The target is a polyhydroxyalkanoic acid synthase from Rhodanobacteraceae, and the sequence used may be a single domain of it. Its binding site is a largely hydrophobic helical surface, bordered by charged side chains and by a strand that runs into a loop.

Target sequence: MPTIDIHRPHGTTRADALETTQKIATRMSEKLGTKGHWQPGGLYTFTGPGAKGSITVGDSEIHVVVELGMMLTFMKGTIEDEIRRKLEEHFGR

Starting nanobody (VHH): ELQLVESGGGLVQAGGSLTVSCAASGRTSSIVFMAWSRQAPGKERELVAGIINGKIIHYADTVKGRFTISRDNAKNTLYLQMNSLKPEDTAMYYCAAIARRRDNPDYGYVYWGQGTQVTVSG

Modelled complex:
């Protein structure tokens, strides 16, 4: 199963990173039709048609894992680029 | 409950253009991803273009620059505009969609149309 796996420093406080991650999760739910839940330890897990995964907010970094079903694997590079662009947009300088 | 019906296929000369359409009906608000695939005689089915939420688009290298995918959400119709057609584009073109299942909205299901034939002579 093709997987997008991104580690990125968030460059801010964990509290701010959690808030920013919620904004990203909301946009992902609107665009991909995913549903997700926060779990202990700053872990956001999500499932949806064609994809599932997690976002882990640590003290200094964000870890994004997305498992793609067969249809969305066709777009893996494009989806990964979009995720990286959004992370840079929200967590870049 | 979700149905996909392709149309617009036909015979066209090499170098020409053709637009195929896919009308979606039923539970169209549950669609999260749509795509065009094709299957030429003796070949495996291949995805050629995909679209998420009307904005995130990807093309196979073999059609990039010649084909344009688009979706009219108001009409629930997916389009594939094919320009600069080549004989190797001859195939049955299938519409596909991923949509949430009615009985469990957290699960996705893949729907396929019956296909429309595109024949490029030349």
């Amino acid at each position: 199963m093709p997987t997008i796996d991104i580690h990125r420093p968030h460059g801010t406080t964990r509290a701010d990173a959690l808030e920013t991650t919620q904004k990203i999760a909301t946009r992902m739910s609107e665009k991909l039709g995913t549903k997700g839940h926060w779990q202990p330890g700053g872990l956001y897990t999500f499932t949806g048609p064609g994809a599932k995964g997690s976002i882990t907010v640590g003290d200094s970094e964000i870890h994004v894992v997305v498992e793609l079903g067969m249809m969305l694997t066709f777009m893996k590079g494009t989806i990964e680029d979009e995720i990286r662009r959004k992370l840079e947009e929200h967590f870049g300088r | 409950e979700l149905q996909l019906v392709e149309s617009g296929g036909g015979l066209v000369q090499a170098g020409g253009s053709l637009t195929v359409s896919c009308a979606a009906s039923g539970r169209t608000s549950s669609i999260v991803f749509m795509a065009w695939s094709r299957q030429a005689p003796g070949k495996e089915r291949e995805l050629v273009a995909g679209i998420i939420n009307g904005k995130i688009i990807h093309y196979a290298d073999t059609v990039k620059g010649r084909f344009t995918i688009s979706r009219d959400n108001a009409k629930n119709t997916l389009y594939l505009q094919m320009n600069s057609l080549k004989p190797e584009d001859t195939a049955m073109y299938y519409c596909a969609a991923i949509a949430r299942r009615r009985d469990n909205p957290d699960y996705g299901y893949v729907y396929w149309g019956q296909g429309t034939q595109v024949t490029v002579s030349g």

All structures and binding outcomes here were computed, and none was measured. Residues are numbered sequentially along each chain, not by an antibody scheme.

Target L32, M71, L72, F74, M75 and I79 made up the hydrophobic surface, with R27, E30, K31, T78 and E82 on the same helices and T47 through G50 on the strand and loop. Each round was compared with the reference, the best design up to that point.

Round 1 tested A96M+I98F in CDR3, where A96 grazed target M71 and I98 lay against P49 and M71. Weaker binding was computed for the pair. No reliable pose emerged. The larger side chains may have crowded M71, but neither could be blamed alone.

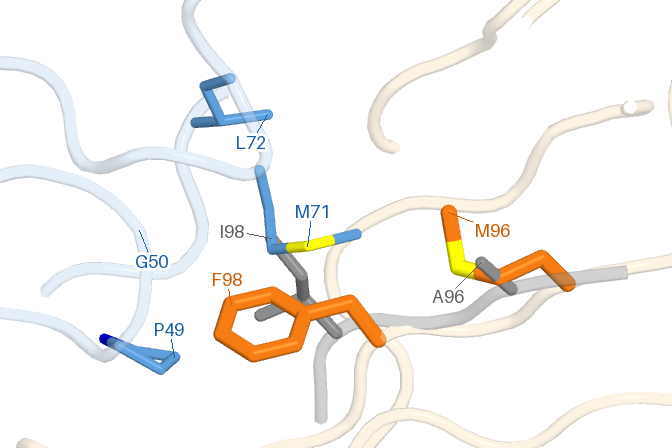
A96M+I98F beside target P49, G50, M71 and L72, with old side chains in gray, new ones in orange and target residues in blue. The close-ups each come from a single predicted structure, whose polar contacts are dashed; the text counts only contacts that most of the models share.

Round 2 made H58W in CDR2. The histidine rested on target F74 and M75 and hydrogen-bonded to T78 and the F74 backbone. In this variant, predicted recognition of the target was far poorer. The binder could not be placed with confidence, perhaps because the indole was too large to reproduce the histidine's polar contacts.

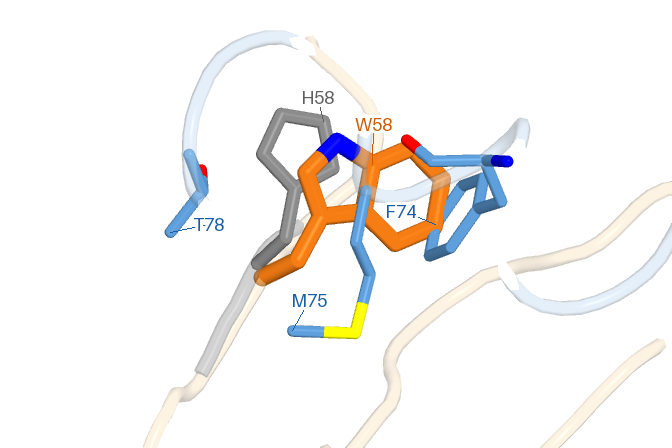
H58W laid onto the earlier design's pose, with target F74, M75 and T78.

Round 3 changed a CDR2 residue with no consistent target contact: K55E. The predicted outcome for binding was an improvement, and the variant became the reference. E55 formed a salt bridge with target K31, while binder R100 stopped packing against P49. An acid probably suited this basic edge better than another positive charge.

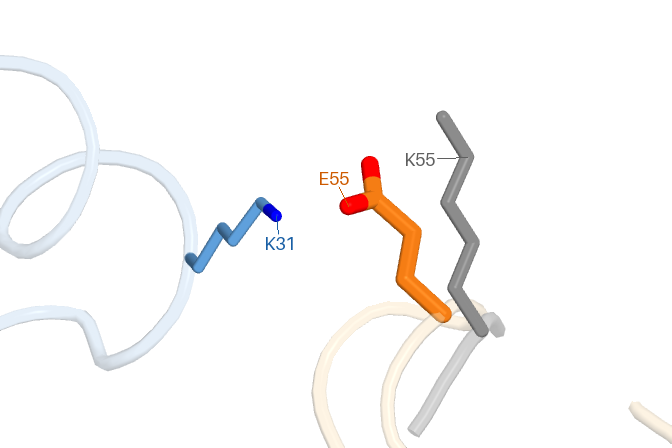
K55E with target K31.

Round 4 combined F33Y+I51T. F33 in CDR1 sat against target M71, L72 and M75, and I51 in CDR2 only brushed M75. Computed binding was much weaker. No dependable pose was found. Burying a hydroxyl among hydrophobic residues could be costly, as could a polar residue at the base of CDR2, but the effects were not separated.

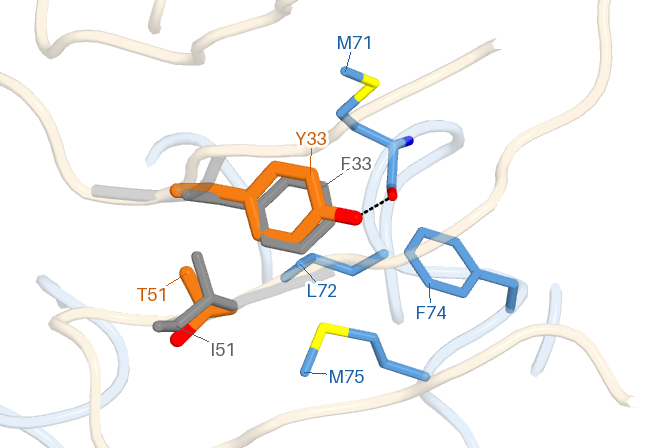
F33Y+I51T with target M71, L72, F74 and M75.

Round 5 tried I52L, at a CDR2 position nestled among target L32, L72, M75 and I79. Modelled recognition was better in this variant, which was carried forward. Leucine kept the same partners, so its different branching may simply have fitted them more comfortably. Binder E55 moved its salt bridge from target K31 to R27, binder I56 reached K31, and binder R100 lost its packing against G33.

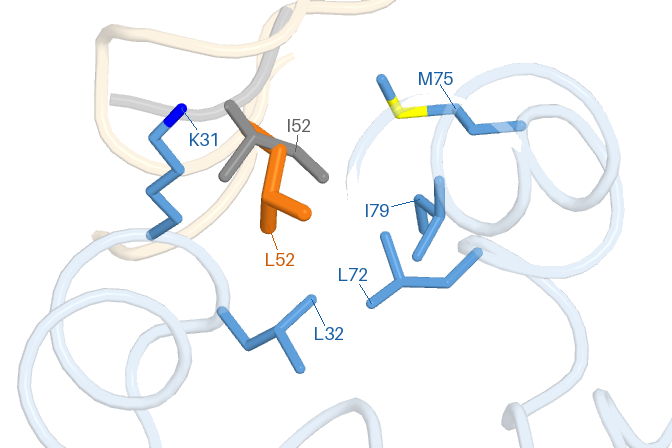
I52L with target K31, L32, L72, M75 and I79.

Round 6 brought a double replacement: V32G+G50L. V32 in CDR1 leaned on target P49, and G50 in CDR2 skimmed F74 and M75. The expected outcome for binding was a steep decline. The pose became uncertain. Removing the valine side chain, forcing leucine into a space left by glycine, or both could have been responsible.

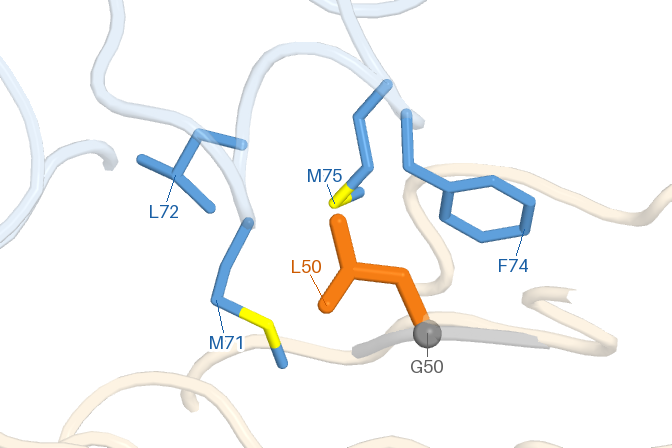
Binder G50L laid onto the earlier design's pose, with target M71, L72, F74 and M75.

Round 7 tested Y59W in CDR2, where the tyrosine made only glancing contact with target F74. Much weaker binding was computed. There was no trustworthy pose, and the slight original contact did not explain so large a loss.

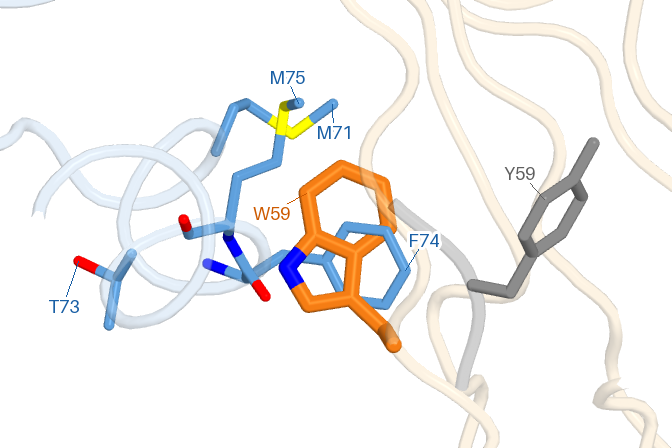
Y59W laid onto the earlier design's pose, with target M71, T73, F74 and M75.

Round 8 made F33L, replacing the ring that lay across target M71, L72 and M75. Predicted recognition was poorer in this variant. Leucine held M71 and L72 but missed M75, suggesting that reach mattered here as well as hydrophobicity.

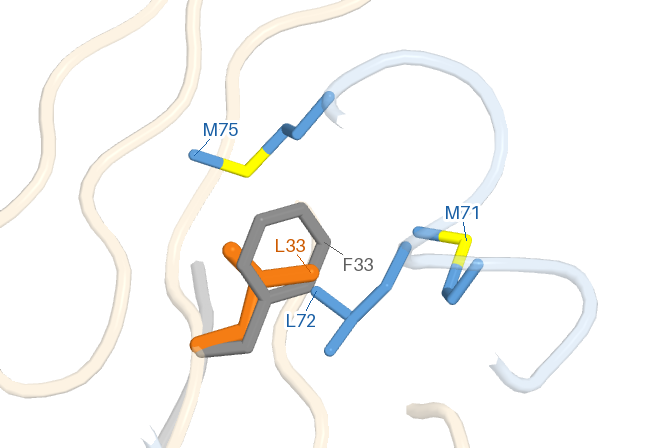
F33L with target M71, L72 and M75.

Round 9 made another change to that ring on M71, L72 and M75: F33V. The modelled outcome for binding was a large decline. Valine also missed M75, and binder V110 lost contact with target M71. The still shorter side chain probably left a wider gap in the packing.

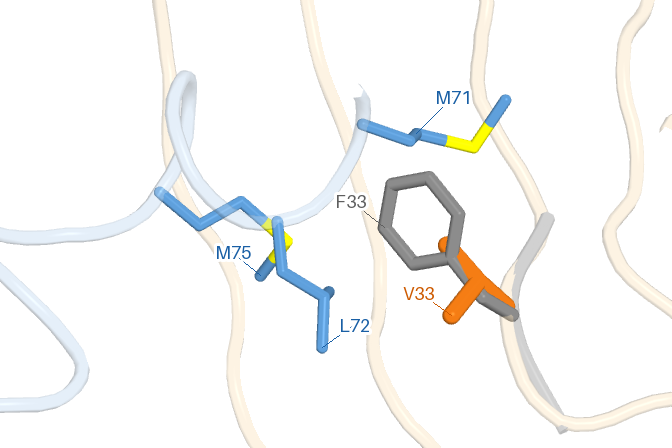
F33V with target M71, L72 and M75.

Round 10 paired I98L+Y107E in CDR3. I98 contacted target P49 and M71, whereas Y107 scarcely reached P49. Tighter binding was computed, and both replacements entered the reference. L98 kept P49 but gave up M71, and E107 stayed marginal. The contacts did not account for the gain, and neither replacement was tested alone.

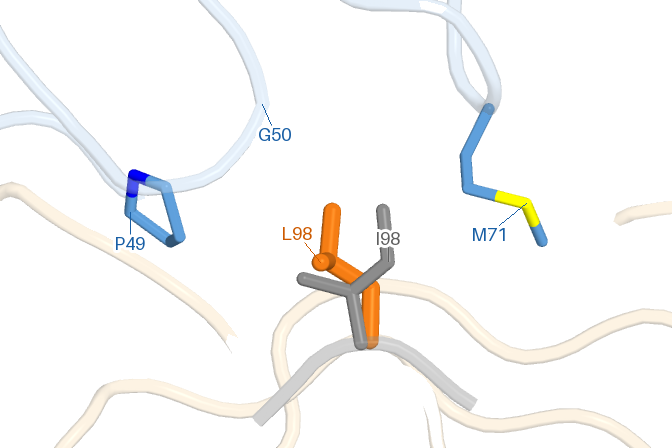
I98L with target P49, G50 and M71.

Round 11 tried I56L+H58A in CDR2. I56 lay against target K31 and M75, while H58 touched F74, M75 and T78, hydrogen-bonding to T78 and the F74 backbone. In this variant, predicted recognition was better, and it became the reference. L56 met K31 and E82, and A58 stayed against F74 and M75 without the hydrogen bonds. Binder L47 lost target M71, and binder L52 lost M75. A small residue at 58 may have let CDR2 settle more favorably, although the credit belonged to the pair.

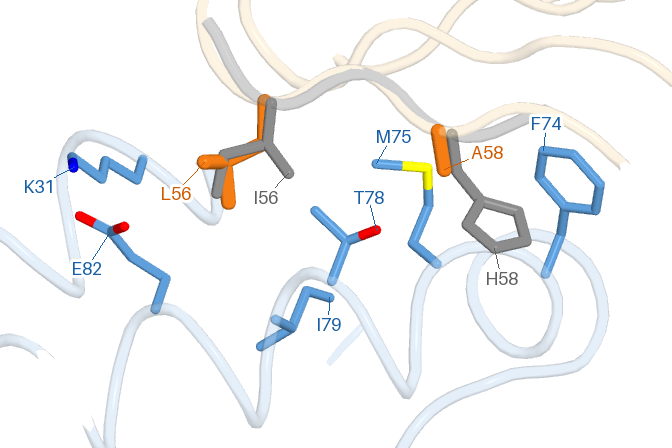
I56L+H58A with target K31, F74, M75, T78, I79 and E82.

Round 12 changed the alanine facing target F74 and M75: A58F. The predicted outcome for binding was a sharp decline. Phenylalanine kept both partners, and binder L52, E55 and L98 gained packing against target M75, K31 and M71, respectively. Despite these added contacts, the ring may have imposed bulk without histidine's compensating hydrogen bonds.

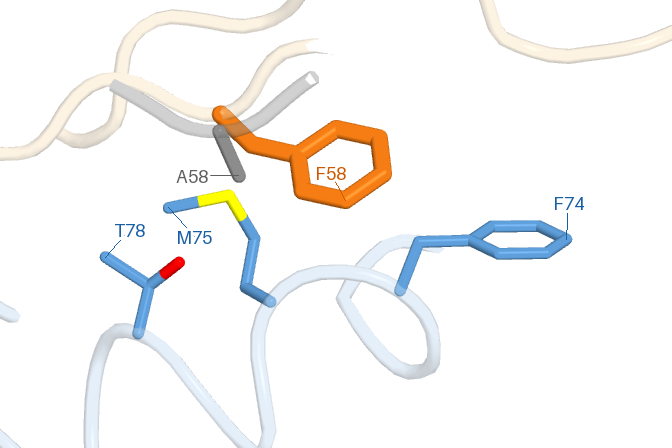
A58F with target F74, M75 and T78.

Round 13 tested G108D, at a CDR3 glycine that just grazed target P49. Computed binding was weaker. D108 hydrogen-bonded to the backbone of target G50, and binder L47, L56 and L98 picked up target M71, T78 and L72, respectively. However, binder D106 lost a hydrogen bond to target T47. The loop may have paid more to accommodate aspartate than the new contacts returned.

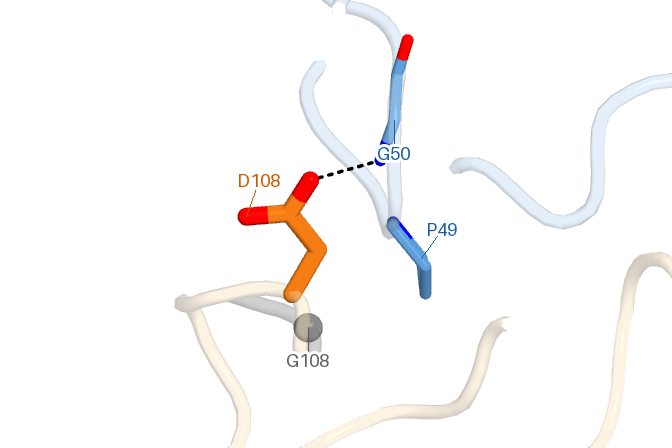
G108D with target P49 and G50.

Round 14 made A58V, again replacing the methyl group on target F74 and M75. Modelled recognition was far poorer in this variant. Valine retained those contacts, and binder L52 regained M75, so lost packing was not the explanation. Even modest extra nonpolar bulk seemed to fit badly here.

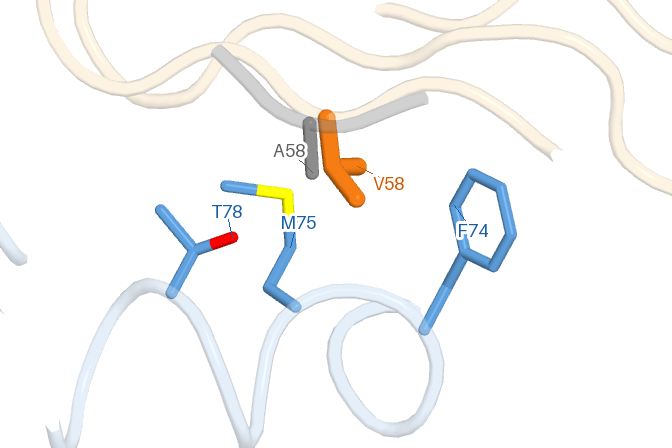
A58V with target F74, M75 and T78.

Round 15 changed a CDR3 residue at the fringe of target P49: E107F. The expected outcome for binding was essentially no change, and the reference kept E107. Phenylalanine also hardly touched P49, suggesting that this side chain contributed little to the interface.

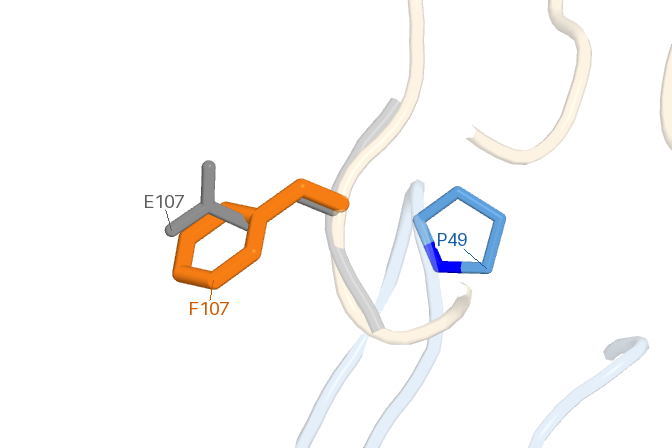
E107F with target P49.

Round 16 tried D106K in CDR3, where the aspartate rested against target T47 and hydrogen-bonded to it. Computed binding was about the same, so D106 stayed. Lysine kept the packing without the hydrogen bond, and binder L52 lost a contact with target K31. That hydrogen bond was probably worth little, and its loss was unlikely to explain the G108D result alone.

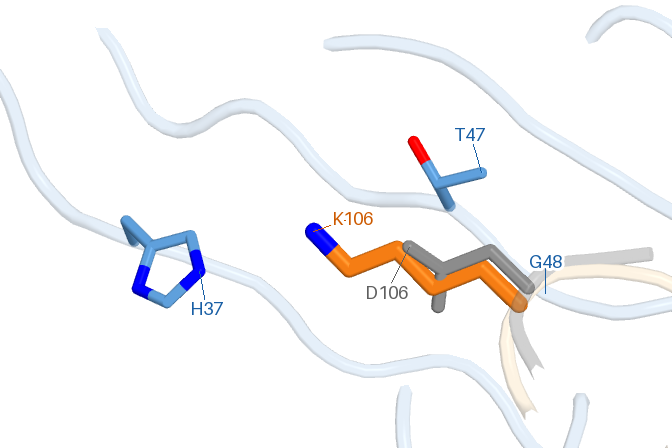
D106K with target H37, T47 and G48.

The best design overall was the reference from round 11, carrying I52L+K55E+I56L+H58A+I98L+Y107E. Its predicted binding was far better than that of the start, and its interface was modelled with confidence.

Final sequence: ELQLVESGGGLVQAGGSLTVSCAASGRTSSIVFMAWSRQAPGKERELVAGILNGELIAYADTVKGRFTISRDNAKNTLYLQMNSLKPEDTAMYYCAALARRRDNPDEGYVYWGQGTQVTVSG

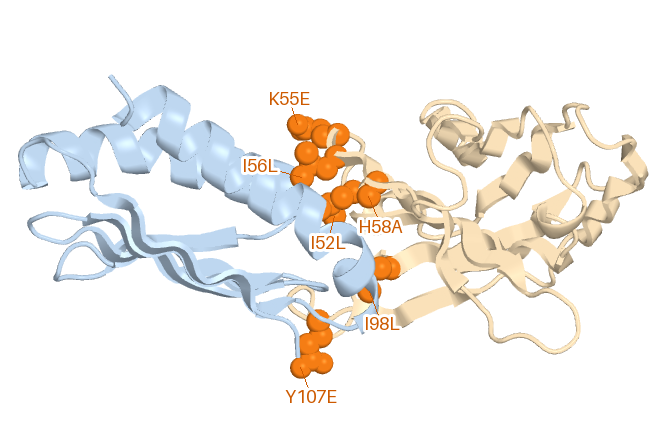
The whole final complex, with the target in pale blue, the binder in pale orange and the side chains that differ from the start as orange spheres.

The predictions favored a hydrophobic center built from binder F33, spanning target M71, L72 and M75, and binder L52, against target K31, L32, L72 and I79. Around it, binder V32 and L98 covered target P49, binder V110 met M71, and framework L47 met F74. At the charged edge they favored glutamate at binder 55, within reach of target R27 or K31, along with leucine at 56 paired with alanine at 58. Binder N53 and R100 hydrogen-bonded to the backbone of target E30 and G33, though neither was varied, and binder 106 and 107 tolerated very different side chains.

The predictions argued against shrinking binder F33, placing valine, phenylalanine or tryptophan at 58, and introducing Y59W or G108D. A96M+I98F, F33Y+I51T and V32G+G50L were disfavored as pairs. Overall, they favored closely fitted hydrophobic side chains and an acid at the basic edge over added bulk.